# An antibody Fv against a viral crossover junction endodeoxyribonuclease

The target is the crossover junction endodeoxyribonuclease of Sulfolobus islandicus rod-shaped virus 1. Its site centres on a strand near the C-terminus, with neighbouring loops and charged side chains.

Target sequence: MNIRQSGKYYEYKTLEILEKNGFKALRIPVSGTGKQALPDLIATKNNTIYPIEVKSTSKDVVTVRNFQIEKLFKFCEIFNFCECHPLVTVYYKKYKIVIVYELSQDVRTKEKIKFKYGINS

Starting Fv: VH: QVQLQQSGPRLVRPSQTLSLTCAISGDSISTRSVAWSWIRQSPSRGLEWLGRTYYKSRWKNDYAVSVKSRITVNPDTSRNQFTLQLNSVTPEDTALYYCAREPNRGNVYTAAYWGQGTLVTVSS VL: QSALTQPASVSGSPGQSITISCTGTSSDVRGSDGVTWYQQHPDKAPKVLLYYLFIRYSGVSSRFSGSKSGNTASLTISGLQAEDQADYHCSSRDSSGDTVFGGGTKLTVL

Structure prediction before any mutation:
């Protein structure tokens, strides 16, 4: 999955929302082109680092695969001196809304996770 | 999968000490950036956080001002559990008691995992 | 206990959106970005929904969203469903570092 081709606009939209809510945030350009798997964004607030994978979809659902999840957790391993918690953000094009999801450690064992808009579990 | 299993007596007489134990499975009590807390719930006062224990260079405790003089929360790393002791109880301490695992998110503790609850009645 | 005010009850019909408020009543907790929302079904422990107002905890539906205006945090549930009928609690930290909870809001799905 090559997020950089789908997502520069959605990355900037996500930055705007984060900054309006008191985060300091940075887009990592060309995050998928090197040998290192880097997050699309990093954000900080209150001594916590949030590596972020940005997704967009024209559907009501998006799938995030394990390698996308694991790269965020591995990024956090660099920052052992503070809190680091991976996020996935999804821009649902149909509703023109960004939704922010936290990832927990227990999802690292899953091959994929689906994020659905407007549907209960 | 993290699970919290509570144990302890359900009836305590006034002036005695309420003691509860929370056993942790699927995680270590020493996990970085996690606190372990006790929270109670009653119809009259709703949810009340009582205190937490956590490791930050050493084991530390935060206790709610309302119970600080009577409460102790102790970690037990060898048994992977933690305890609540609440001294000098009165009938107003009657409540449903929960233990919880609270990941720290920028100094905001969020009780993400809860024990099954223990209804403790304080009565003569 | 005293620092966060929630309405005692709210109601809505399936498919509607509803909002539950949580207002800080002291300078210690007013306007706090650190508001956490919990859902509690009868006879069950609370389940975390959102923290930092709008960050959704793992596994939580996108129908739950959060925001703040002034001293009031709001939980919005869109596309209301029968299983959303529950008690909802907000929490924050006071100036002493204590975790405090709102009084709770009972949501009835009509």

Residues are numbered sequentially along each chain. Binder residues carry VH or VL, and unmarked residues belong to the target. Every structure and effect here comes from a computed prediction of the interface, not from measurement.

At the start, CDR-L2 lies along Val100, Tyr101 and Glu102, while CDR-H1 reaches Glu83 and CDR-H3 reaches His85.

## The VH loops near Glu83 and His85

What does VH R105N, in CDR-H3, do to the complex?

The mutant scores below the starting design, which remains the working design. VH Arg105 forms a salt bridge with Glu102 and both hydrogen-bonds to and rests against His85. The shorter, neutral asparagine instead bonds to Thr48 and touches Glu83. The pose shifts, trading hydrogen bonds elsewhere, so the lost charge may be only part of the cause.

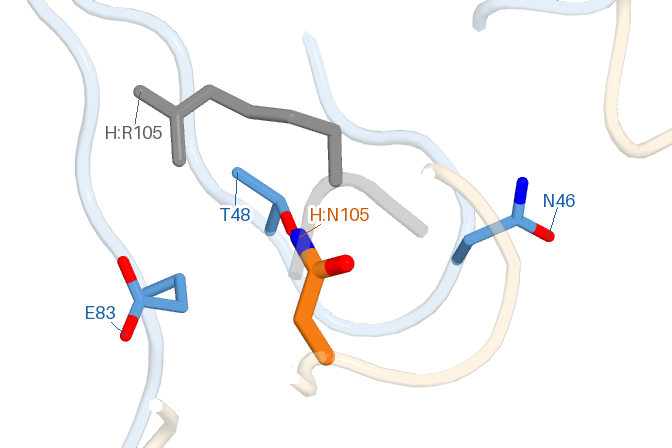
VH R105N near Asn46, Thr48 and Glu83, with the old binder laid onto the new pose, the old side chain gray, the new one orange and target residues blue. Only one of the repeated predictions is pictured each time, with dashes for its possible hydrogen bonds; only those that persist from model to model count as bonds in the text.

How does VH S33V, in CDR-H1, compare?

Computed binding is about unchanged, and the swap is not kept. Valine cannot make serine's hydrogen bond to Glu83, but it still touches that residue and adds Cys82. The pose shifts and CDR-H3 exchanges contacts at His85 for others from Phe81 to Glu83, so gains and losses plausibly cancel.

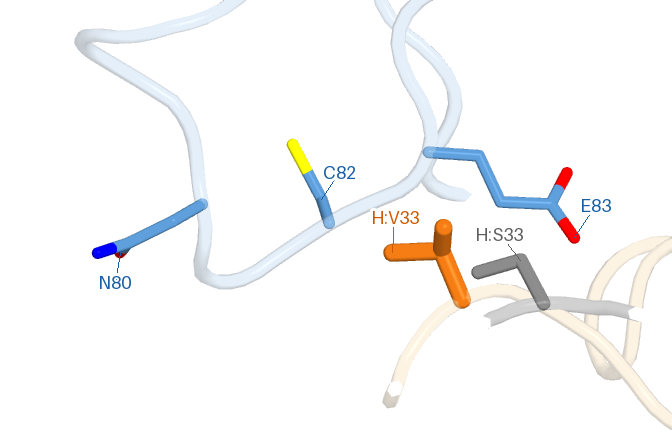
VH S33V with Asn80, Cys82 and Glu83.

## CDR-L2 along the target strand

What follows from VL Y57E?

It brings a large predicted loss, so the tyrosine stays. VL Tyr57 lies against Glu102, and glutamate would replace that broad ring with a negative charge beside another. Repulsion and lost packing are likely causes, though the mutant has no reliable pose in which to check them.

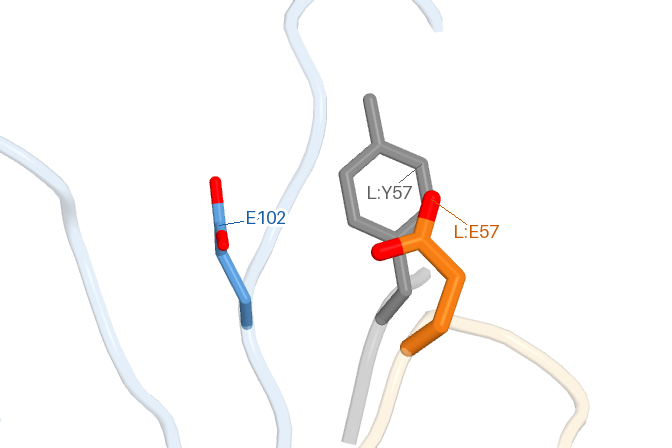
VL Y57E beside Glu102.

Where does VL F54V stand against the working design?

It scores about level and is not carried forward. VL Phe54 covers Asn21, Phe23 and Val100, whereas valine reaches only Asn21. Some hydrogen bonds elsewhere disappear, but neighbouring VL Ile55 picks up Phe23 and Tyr50, which may make up for the missing ring.

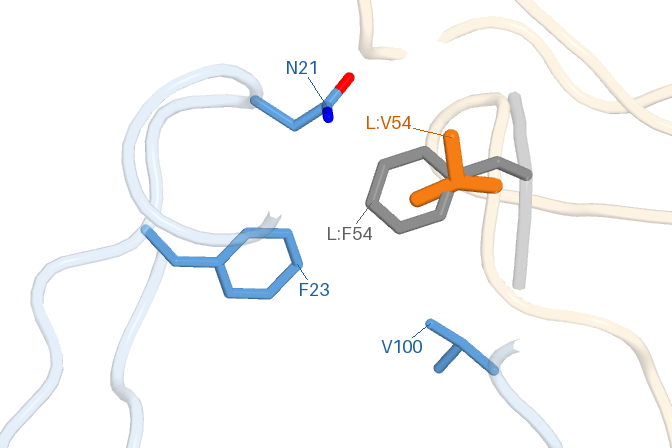
VL F54V with Asn21, Phe23 and Val100.

What happens one position along, with VL I55H?

Computed binding drops sharply, and isoleucine is retained. VL Ile55 makes a nonpolar contact with Val100, to which a flat, polar imidazole is probably poorly suited. The mutant cannot be placed with confidence, so its contacts are unknown.

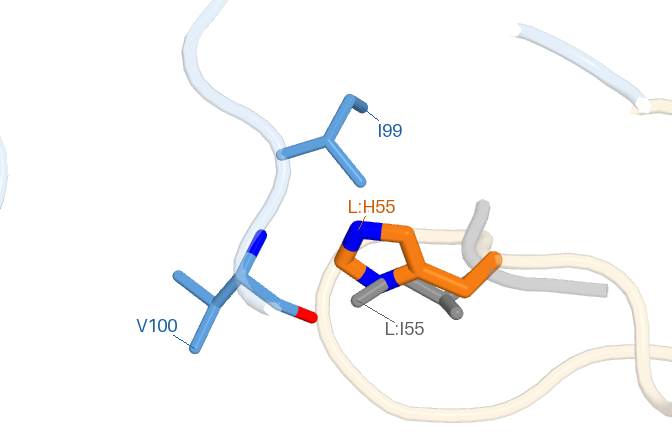
VL I55H near Ile99 and Val100, with the old binder overlaid on the new pose.

And what of VL R56H?

This swap is predicted to stabilize the complex, and it enters the working design. Like arginine, histidine pairs its backbone with those of Val100 and Glu102 and rests against Tyr101. It also reaches Ile99, suggesting that a compact ring fits this largely nonpolar surface better than a long, charged chain.

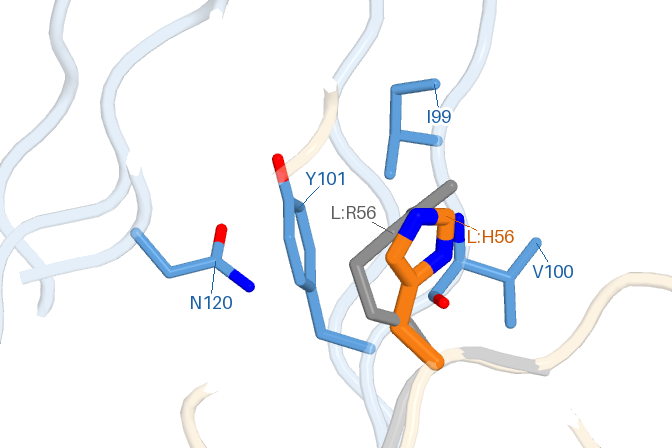
VL R56H with Ile99, Val100, Tyr101 and Asn120.

## CDR-H3 near the Asn46 loop

With VL His56 in place, what does VH R105S do?

Computed binding goes up, and the swap is kept. Here the arginine touches His85 and pairs with Glu102, while serine instead hydrogen-bonds to the backbone of Asn46. Elsewhere, bonds to Thr48 and Gly118 are lost, but VL gains contacts with Phe23, Ser104 and Ser121.

The salt bridge from this position is therefore dispensable in the prediction. Serine may fit beside the loop better than asparagine, although the two were tried in different backgrounds.

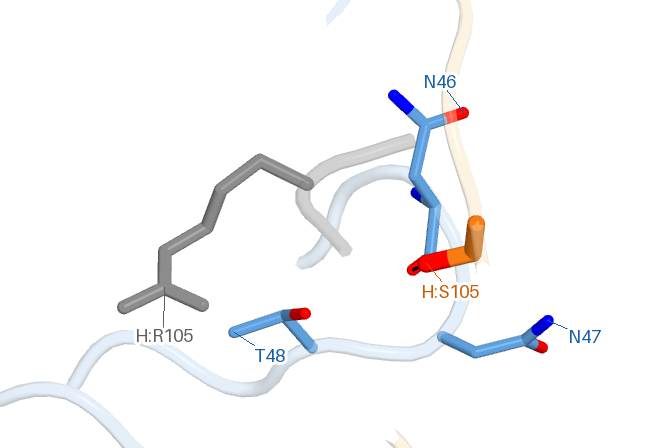
VH R105S near Asn46, Asn47 and Thr48, with the old binder overlaid on the new pose.

## CDR-L2 beside Ile99 and Val100

How does the design, now carrying VL R56H and VH R105S, respond to VL I55Y?

The mutant scores far below it and is dropped. VL Ile55 at this stage touches both Phe23 and Val100. Tyrosine yields no dependable pose, perhaps because its long, rigid ring cannot fit where the branched aliphatic chain does.

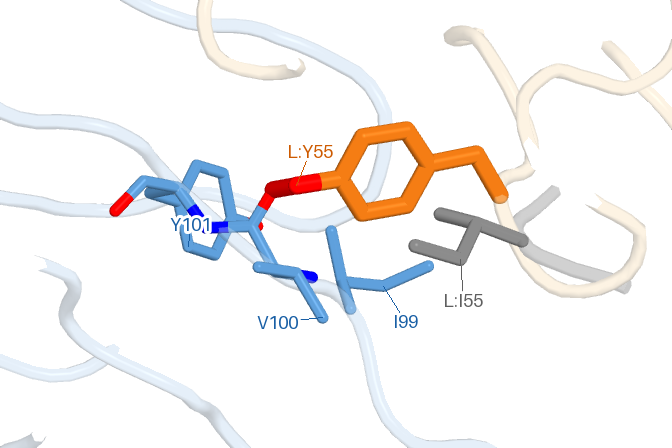
VL I55Y near Ile99, Val100 and Tyr101, with the old binder overlaid on the new pose.

What is the effect of VL H56W?

It is predicted to destabilize the complex greatly, so histidine stays. VL His56 lies against Ile99 and Tyr101 while its backbone pairs with the target strand. The mutant's placement is uncertain, but since flexible arginine is accommodated here, the trouble may be a wide, rigid indole holding the backbones apart.

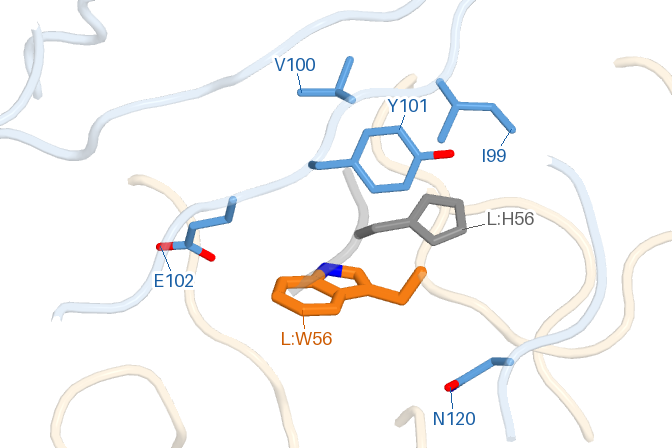
VL H56W with Ile99, Val100, Tyr101, Glu102 and Asn120.

## The VH side of the interface

What comes of VH A112R, in CDR-H3?

The result is a predicted gain, and the swap joins the working design. Alanine has no persistent contact with the target, whereas arginine reaches His85 and forms a salt bridge with Glu102. These are the partners VH Arg105 once held, so the design plausibly benefits from regaining them while keeping VH Ser105. VL Ser62 also recovers its hydrogen bond to the Gly118 backbone.

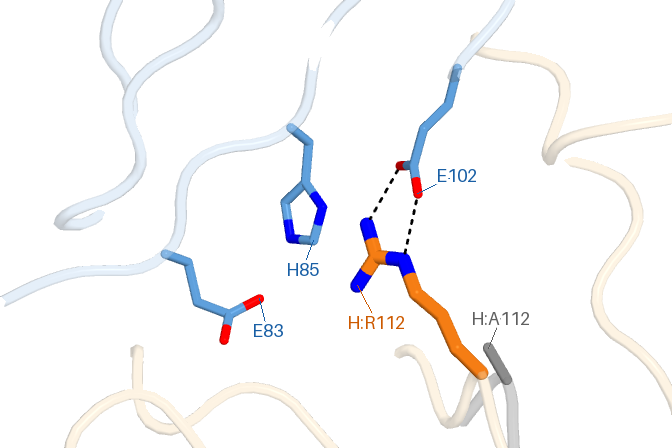
VH A112R with Glu83, His85 and Glu102.

How does VH V34Y, in CDR-H1, fare?

Computed binding falls steeply, and valine is retained. VH Val34 only grazes Glu83, and tyrosine only grazes Gln105 in a shifted pose. Despite new contacts elsewhere, VH Ser33 loses Glu83 and VH Arg112 no longer rests on His85. The added bulk seems to act indirectly, by moving other residues off their partners.

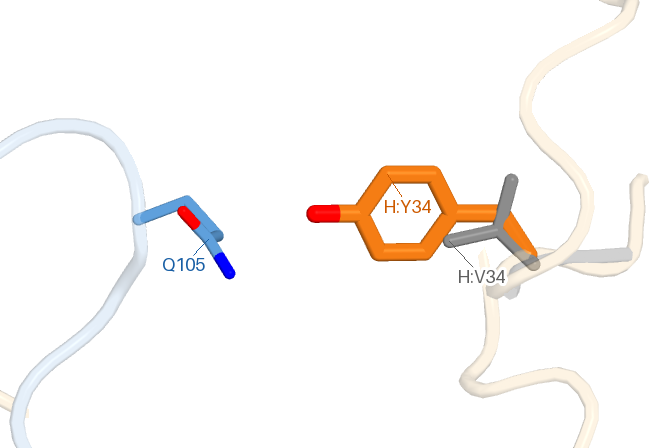
VH V34Y near Gln105, with the old binder overlaid on the new pose.

## CDR-L1 and CDR-L2

What does VL S32L change?

It is probably a predicted loss, and it is not adopted. Neither serine nor leucine keeps a contact with the target. Among the changes elsewhere, VL Asp33 trades its salt bridge with Lys45 for a hydrogen bond to Asn46. That may matter, but direct contacts offer no explanation.

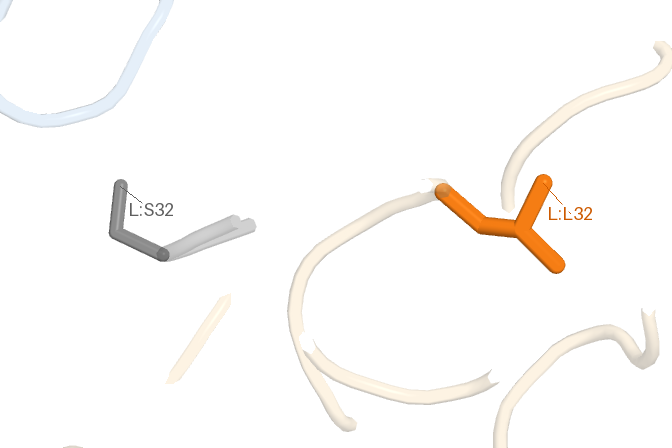
VL S32L, with the old binder overlaid on the new pose and no target residue near enough to draw.

How does VL I55W compare with the working design?

It scores far below, so isoleucine and its contact with Val100 remain. No trustworthy pose emerges for tryptophan. Histidine, tyrosine and tryptophan differ in polarity yet fare alike, which points to ring shape or bulk as the shared problem.

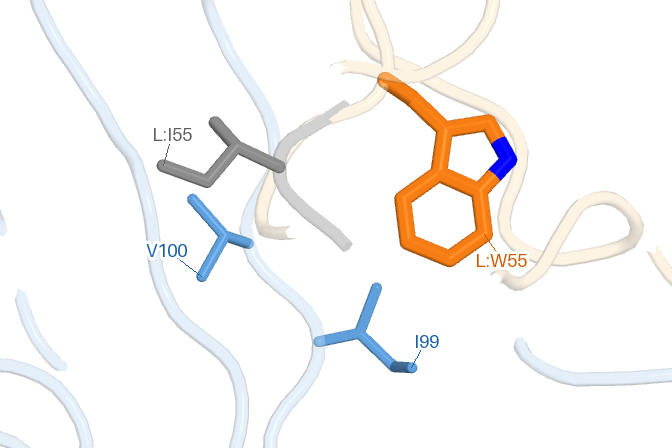
VL I55W near Ile99 and Val100, with the old binder overlaid on the new pose.

What results from VL F54S?

The predicted loss is large, and phenylalanine stays. Its ring lies against Asn21 and Val100, while the serine mutant cannot be positioned reliably. Since valine was tolerated in the starting design, this position seems to need nonpolar surface more than an aromatic ring.

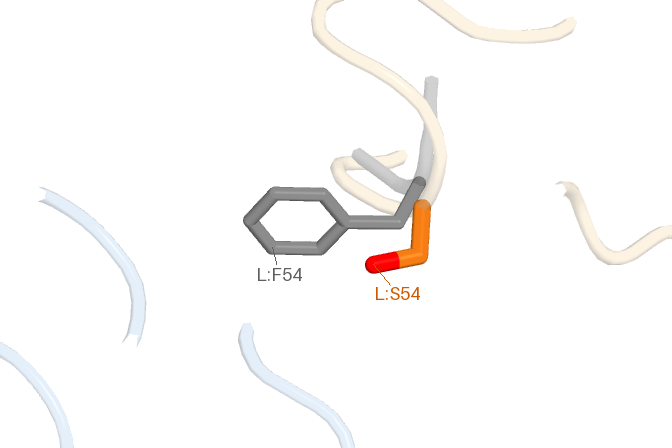
VL F54S, with the old binder overlaid on the new pose and no target residue near enough to draw.

## The whole interface

The best design combines VH R105S/A112R with VL R56H. It scores far above the start, and its interface is predicted with confidence.

Final Fv: VH: QVQLQQSGPRLVRPSQTLSLTCAISGDSISTRSVAWSWIRQSPSRGLEWLGRTYYKSRWKNDYAVSVKSRITVNPDTSRNQFTLQLNSVTPEDTALYYCAREPNSGNVYTARYWGQGTLVTVSS VL: QSALTQPASVSGSPGQSITISCTGTSSDVRGSDGVTWYQQHPDKAPKVLLYYLFIHYSGVSSRFSGSKSGNTASLTISGLQAEDQADYHCSSRDSSGDTVFGGGTKLTVL

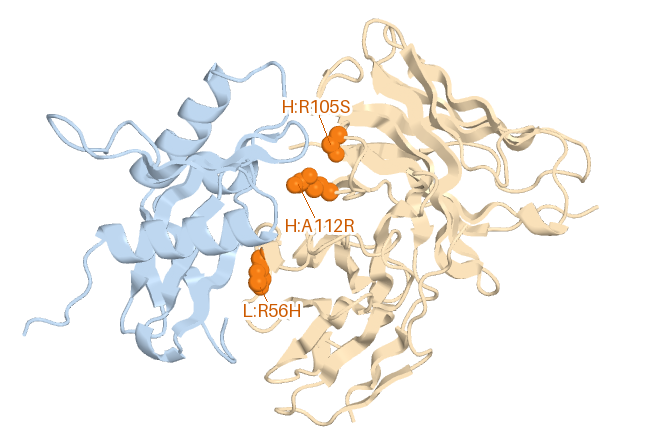
The final complex, with the target pale blue, the binder pale orange and side chains that differ from the start as orange spheres.

The predictions favor a binder that pairs its CDR-L2 backbone with the target strand from Val100 to Glu102. Along that loop they prefer a nonpolar side chain at VL 54, branched aliphatic isoleucine at VL 55, compact histidine at VL 56 against Ile99 and Tyr101, and tyrosine at VL 57 against Glu102.

Around this core, they favor small, polar serine at VH 105 and long, positive arginine at VH 112 to reach His85 and Glu102. The modelled interface also includes VH Ser33 at Glu83, VL Asp33 at Lys45, and VL framework contacts from Lys116 to Ser121, though of these only VH Ser33 was varied, with little effect.

The predictions argue against rings at VL 55, tryptophan at VL 56, serine at VL 54 and a negative charge at VL 57. They also disfavor tyrosine at VH 34 and probably leucine at VL 32, where added bulk appears to disturb neighbouring contacts while making almost none of its own.